Side-chain requirements of a minibinder against the flagellar secretion chaperone FliS

The site on FliS from Desulfitobacteriaceae posed a problem of mixed chemistry. Its largely helical surface placed leucine, methionine and aromatic side chains beside acidic and polar ones, so a binder had to cover nonpolar groups while leaving charges paired or exposed to water. All structures and outcomes described here were predicted by computation, and none was measured.

The target sequence was: MIAKQYKEAYLESTVFTSSPEKLTLLLYSHLVILIRQAQAGLEEKDLKKSHINIIKAKKLIINFENTLDQTYKIAADLLAMYEYMYRRLTEANLKKDWDILEEILSHARVLRDTWALAAKISKGQNNQLGS

The 83-residue binder began as: MVKMSDIEKFIGPEFGFLYRVVKYVFKELSKNEEYKKKVDEAWDKFMELKKKNPDPAITRLNAIKFVKELLEIYLELKKKEAQ

The two are predicted to dock like this:
Amino acid sequence: MIAKQYKEAYLESTVFTSSPEKLTLLLYSHLVILIRQAQAGLEEKDLKKSHINIIKAKKLIINFENTLDQTYKIAADLLAMYEYMYRRLTEANLKKDWDILEEILSHARVLRDTWALAAKISKGQNNQLGS
Amino acid sequence: MVKMSDIEKFIGPEFGFLYRVVKYVFKELSKNEEYKKKVDEAWDKFMELKKKNPDPAITRLNAIKFVKELLEIYLELKKKEAQ
């Protein structure tokens, strides 16, 4: 009995809480932090802080695109949106533009929050399936 | 009245995990007419945003905003059922 419940909970948890969704949520959460820090740099008149954090955000996008290669075909539209954000971050850095950073920050927060909600729903469903 | 096939034009299987959750949530919300109406209203907001700015990248970002609303409506339903 205990072994059966453990096996079923394990299998369903693996299906809904797989490593790719967890990685995506971590990506978006870190991206939000970096963009907000770049924006704070502009507010503080610290252009070096803004530049460094924009560069880190852009590198994060590139690194996580590489991490998602095995799912590239499935997430093609997601990668296209990611490329748009990369281009806008480049423009924000060239212009030191707080409003472009605000735009991209808004998008990053929506992505983070949406994936967090999806993960929460997936976890709740696994608990219900345990009954 | 929005159908899953309409949503799939913007948030399809290529979205992986998110698509699977959306499909499940849409099915559950469609069982309750009150909540299905809320989904239709959220979809109308997305379609208005698409009309205002049809740029493909912006449209897909706005589709994610619709998904966020959809998931929030689902959590509202589950919260009400727990009361």
């Amino acid at each position: 009995m205990i072994a059966k419940q453990y096996k079923e909970a394990y299998l369903e948890s693996t299906v809904f809480t797989s490593s790719p969704e967890k990685l995506t949520l971590l990506l978006y959460s870190h991206l939000v932090i970096l963009i907000r820090q770049a924006q704070a740099g502009l507010e503080e008149k610290d252009l070096k802080k803004s530049h460094i954090n924009i560069i880190k955000a852009k590198k994060l996008i590139i690194n996580f695109e590489n991490t998602l290669d095995q799912t590239y075909k499935i997430a093609a539209d997601l990668l296209a949106m990611y490329e748009y954000m990369y281009r806008r971050l480049t423009e924000a850095n060239l212009k030191k533009d707080w409003d472009i950073l605000e735009e991209i920050l808004s998008h990053a927060r929506v992505l983070r929050d949406t994936w967090a909600l999806a993960a929460k729903i997936s976890k709740g469903q696994n608990n219900q399936l345990g009954s | 009245m929005v159908k899953m096939s309409d949503i799939e034009k913007f948030i399809g299987p290529e979205f992986g995990f998110l698509y699977r959750v959306v499909k499940y949530v849409f099915k559950e919300l469609s069982k309750n007419e009150e909540y299905k109406k809320k989904v239709d209203e959220a979809w109308d907001k997305f379609m208005e945003l698409k009309k205002k700015n049809p740029d493909p990248a912006i449209t897909r970002l706005n589709a994610i905003k619709f998904v966020k609303e959809l998931l929030e409506i689902y959590l509202e339903l589950k919260k009400k059922e727990a009361q």

Replacements were made only in the binder, each time on the best design so far, termed the parent sequence.

The first design combined F to Y at position 10, E to G at position 14, F to M at position 15 and K to E at position 80. In the binder's loop, E14 made a backbone hydrogen bond to target A75 and lay near target D77, while F15 rested on target D77 and L78. The other two had no steady contact. The design ranked better and became the parent sequence. G14 only grazed target Y72 and I74, M15 kept target L78, and binder K68 gained a salt bridge to target D113. Relief of repulsion from D77 may have helped, although no replacement was tested alone.

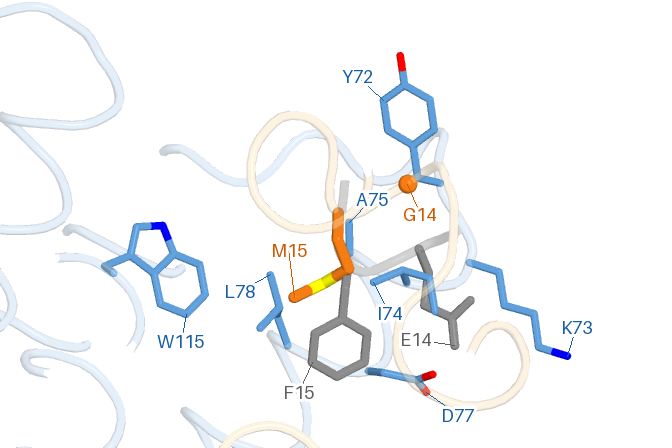
E to G at position 14 and F to M at position 15 near target A75, D77 and L78, with old side chains gray, new ones orange and target residues blue. Here and below, any dashes link polar atoms that lie close in one sampled model; the discussion ignores those that don't recur across predictions.

In the binder's second helix, Y to E at position 24 replaced a ring lying against target Q125. The ranking hardly moved, and the parent sequence was kept. E24 found no lasting partner, suggesting that the contact had contributed little.

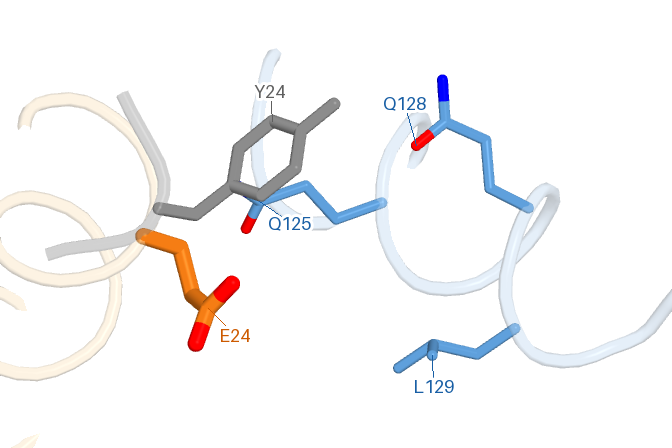
Y to E at position 24 beside target Q125.

G to L at position 14 added a side chain where the loop had brushed target Y72 and I74. This design ranked worse. Leucine lay against both residues and target L78, so the added contacts did not explain the result. The loop may have preferred the backbone freedom of glycine.

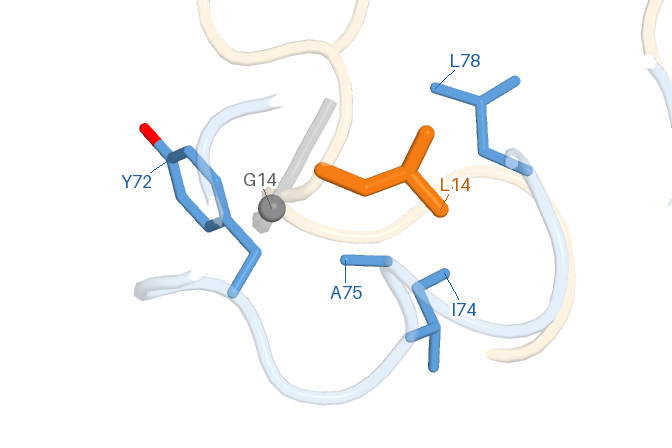
G to L at position 14 with target Y72, I74 and L78.

Another design joined Y to W at position 24, A to M at position 57, K to R at position 65 and L to F at position 71. The first three old residues met target Q125, Y84 and, faintly, V110, respectively, while L71 covered target L117, A118 and I121. The combination ranked worse. M57 reached target A80, R65 hydrogen-bonded to target S106 and F71 added target T114, but the salt bridge to target D113 disappeared. The larger side chains may together have disturbed the fit.

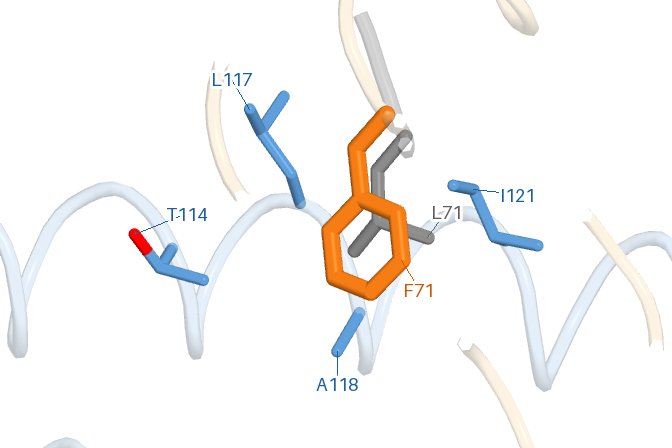
L to F at position 71 among target T114, L117, A118 and I121.

In the binder's fourth helix, L to N at position 61 altered a residue nestled against target M81, Y84 and H107. A worse ranking followed. Asparagine hydrogen-bonded to H107 but lost the other two, and the bond probably could not repay the missing nonpolar contact.

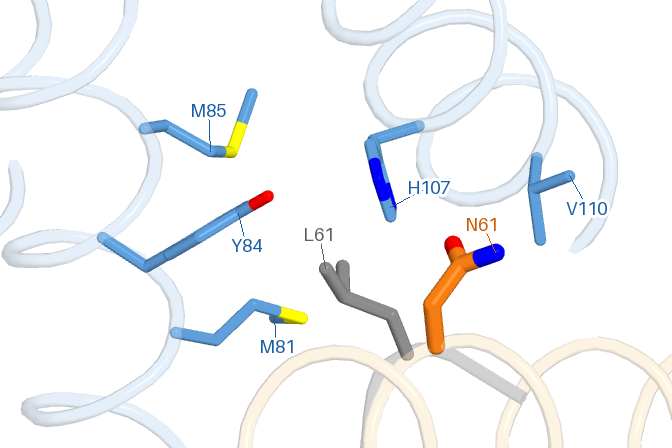
L to N at position 61 facing target M81, Y84 and H107.

E to K at position 72 reversed the charge of a side chain touching target L117. The design ranked about level with the parent sequence and was not retained. Lysine touched the same leucine, presumably through its aliphatic stem.

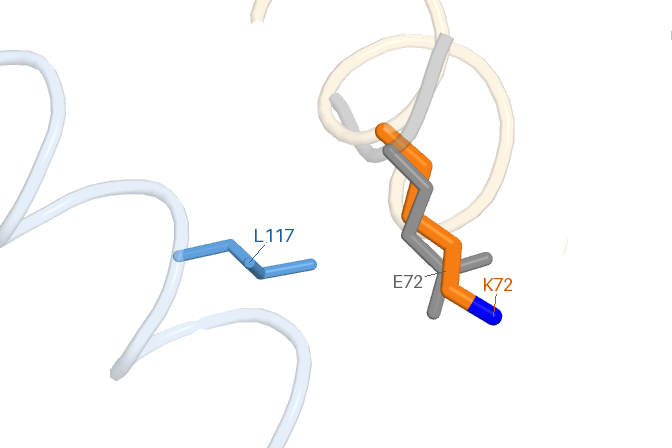
E to K at position 72 beside target L117.

L to D at position 61, K to E at position 68, E to D at position 72 and Y to F at position 74 came together. On the target, the old residues had engaged the M81, Y84 and H107 patch, D113, L117 and I121, respectively. The design ranked far worse. It could not be placed reliably on FliS, leaving its contacts unknown. Plausible causes were a carboxylate buried at position 61 and another facing target D113.

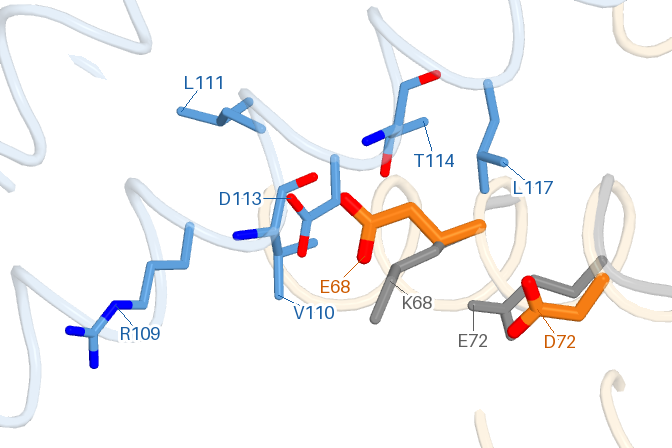
K to E at position 68 and E to D at position 72, laid onto the earlier pose near target D113 and L117.

The next design carried M to F at position 15, F to L at position 17, Y to E at position 24 and A to G at position 57. Binder F17 had spanned target E21, W115, A118, A119 and S122, while the others met target L78, Q125 and Y84, respectively. Its rank was essentially unchanged, so the parent sequence stood. L17 lost target W115 and S122, but F15 reached W115 and binder D55 paired with target R87. Gains and losses may have cancelled.

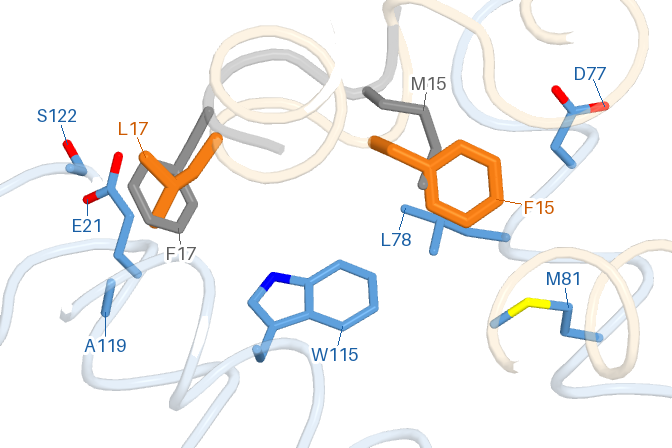
F to L at position 17 and M to F at position 15 around target E21, L78 and W115.

R to M at position 60 removed an arginine that touched target M81 and formed a salt bridge with target D77. This design ranked better and was carried forward as the parent sequence. Methionine contacted target I74, D77, L78 and M81, and binder A57 gained target A80. An uncharged side chain probably suited this largely nonpolar patch, where the salt bridge may not have repaid the cost of stripping water from arginine.

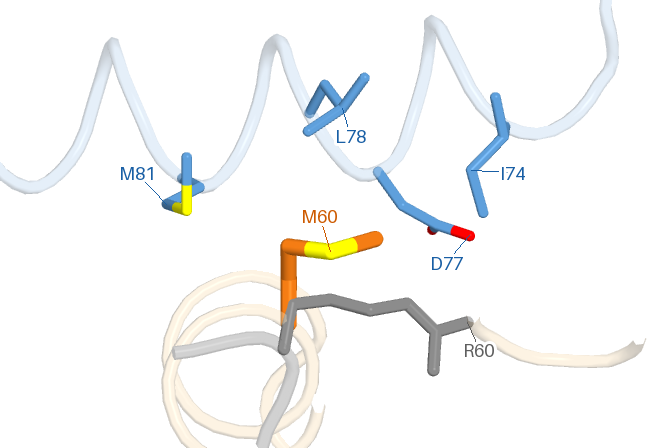
R to M at position 60 among target I74, D77, L78 and M81.

L to I at position 75 shifted the branch point of a residue resting on target I121. The ranking was much the same, and leucine stayed. Although binder R20 lost its salt bridge to target E21, isoleucine preserved the I121 contact, which apparently tolerated either shape.

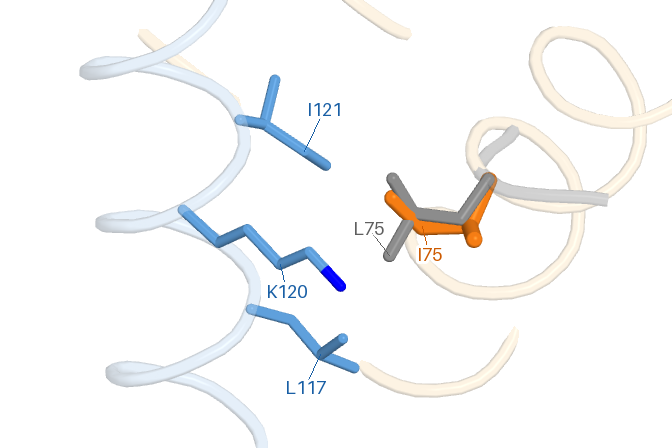
L to I at position 75 near target L117, K120 and I121.

M to Q at position 60 introduced an amide where methionine met target I74, D77, L78 and M81. The design ranked neither better nor worse, and methionine was kept. Glutamine held all but I74. The earlier gain therefore seemed to owe more to removing arginine's charge or bulk than to hydrophobicity itself.

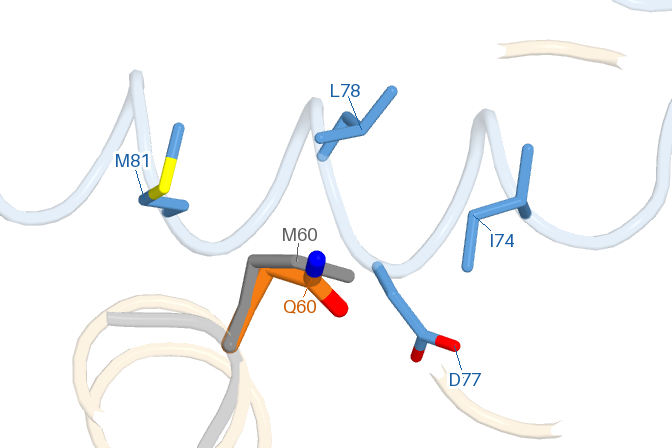
M to Q at position 60 with target I74, D77, L78 and M81.

A to F at position 57 enlarged a methyl group lying against target A80 and Y84. The result ranked far worse. The ring contacted target M81 and Y84, but binder I58 and L61 both lost Y84, and binder M60 lost target I74. The ring probably wedged the helices apart.

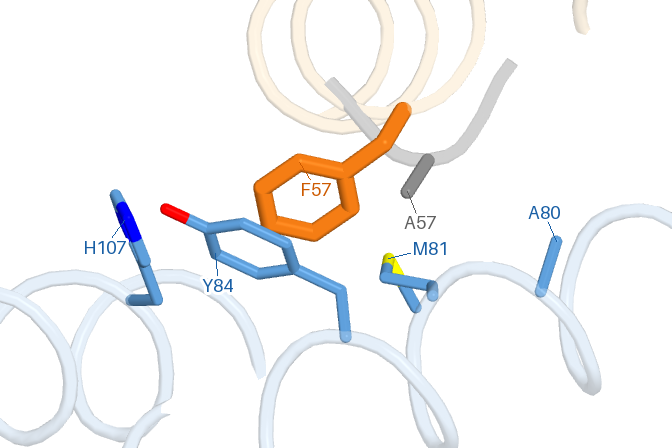
A to F at position 57 beside target A80, M81 and Y84.

A further design made G to F at position 14, L to R at position 18, V to Y at position 21 and K to Y at position 68. Glycine had skimmed target Y72 and I74, leucine had met target W115, valine target A118 and I121, and lysine target D113. It ranked far worse. The binder shifted, with F14 reaching target Y28 and W115, R18 meeting target E21 and Y21 hydrogen-bonding to target N126. Binder M15 lost target I74 and L78. The added bulk was perhaps incompatible with the earlier fit.

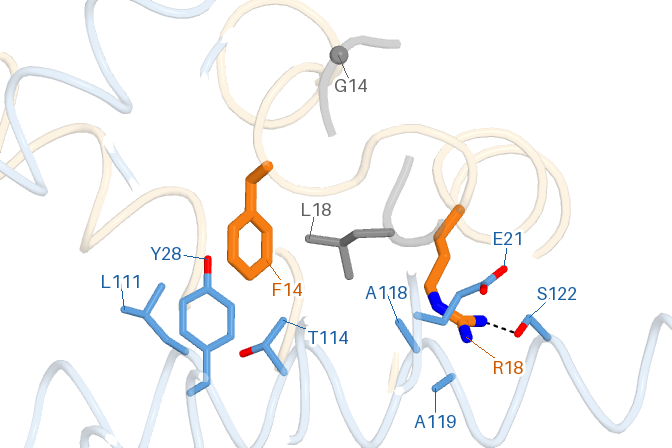
G to F at position 14 and L to R at position 18 near target E21, Y28 and T114, with the old binder laid onto the new pose.

Y to L at position 24 was then combined with A to L at position 57, I to N at position 58 and M to V at position 60. Binder Y24 had hydrogen-bonded to target Q125, A57 and I58 had shared target Y84, and M60 had covered the patch around target L78. The ranking was far worse. L24 lost the hydrogen bond, N58 had no steady partner, V60 kept only target D77, and binder L61 left target Y84. Crowding by L57 and thinner packing nearby could both have contributed.

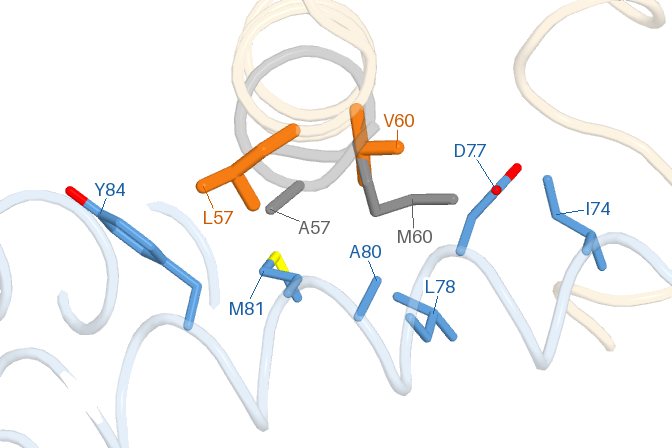
M to V at position 60 and A to L at position 57 facing target D77, M81 and Y84.

Three reversions, Y to F at position 10, G to E at position 14 and M to R at position 60, accompanied Y to F at position 24. Binder Y10 and G14 had lightly touched target I74, M60 had lain against it and its neighbours, and Y24 had bonded to target Q125. This design ranked worse. R60 hydrogen-bonded to the backbone of target I74 without recovering its salt bridge, E14 met target Y72 and I74, and F24 lost the bond to Q125. The restored charges were a plausible but unisolated cause.

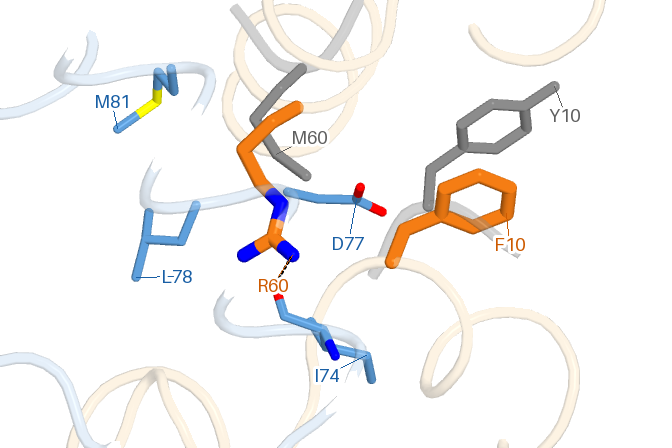
M to R at position 60 and Y to F at position 10 near target I74, D77 and L78.

A to L at position 57 was also made alone, at the alanine facing target A80 and Y84. It ranked far worse. Leucine kept both partners while binder M60 lost target I74, a small change that scarcely explained the outcome. As with phenylalanine, a lack of room seemed likely.

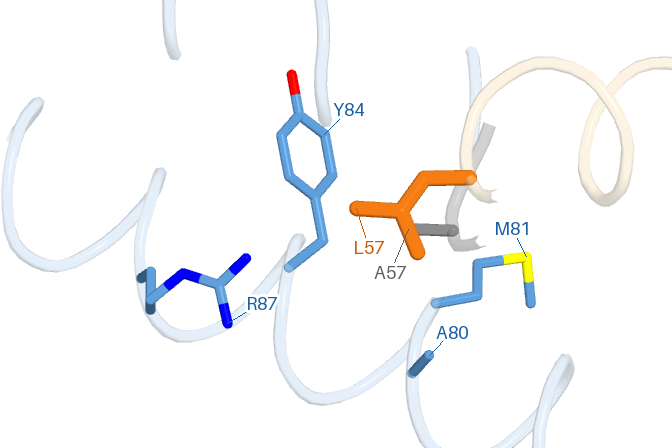
A to L at position 57 beside target A80 and Y84.

Y to W at position 24, A to W at position 57, M to F at position 60 and I to V at position 64 were introduced together. The first three sites faced target Q125, Y84 and the L78 patch, respectively, and I64 touched target M81, L111 and T114. The design ranked far worse. W57 reached target H107, V64 touched only target V110 and T114, and binder I58 and L61 lost target Y84. This resembled the earlier crowding at position 57, though the other replacements may have added to it.

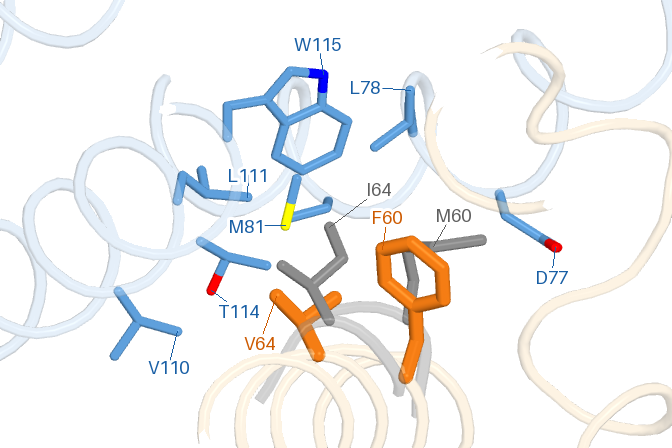
M to F at position 60 and I to V at position 64 among target L78, M81, V110 and T114.

The best design overall carried Y10, G14, M15, M60 and E80. It ranked far better than the starting binder, and its interface was predicted with confidence.

Its sequence was: MVKMSDIEKYIGPGMGFLYRVVKYVFKELSKNEEYKKKVDEAWDKFMELKKKNPDPAITMLNAIKFVKELLEIYLELKKEEAQ

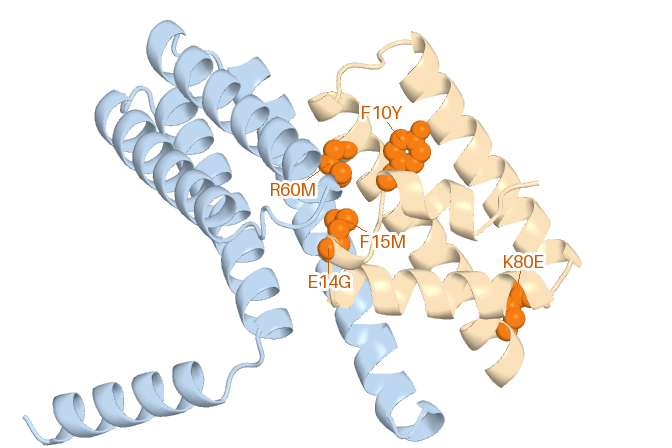
The whole final complex, with the target pale blue, the binder pale orange and side chains that differ from the start as orange spheres.

The predictions favored a mostly nonpolar interface carried by the binder's second and fourth helices. They preferred a small residue at position 57 against target A80 and Y84, an uncharged, flexible methionine or glutamine at position 60, leucine at position 61 against target M81, Y84 and H107, and glycine at loop position 14. Binder F17, L18, V21, I64 and L71 covered the target helix from L111 to S122, although their individual requirements were not isolated. Positions 24, 72 and 75 tolerated the single replacements tried. The predictions argued most clearly against bulk at position 57, and also against a polar residue at 61, arginine at 60 and a large side chain at 14, even where such residues offered a hydrogen bond, a salt bridge or additional contact.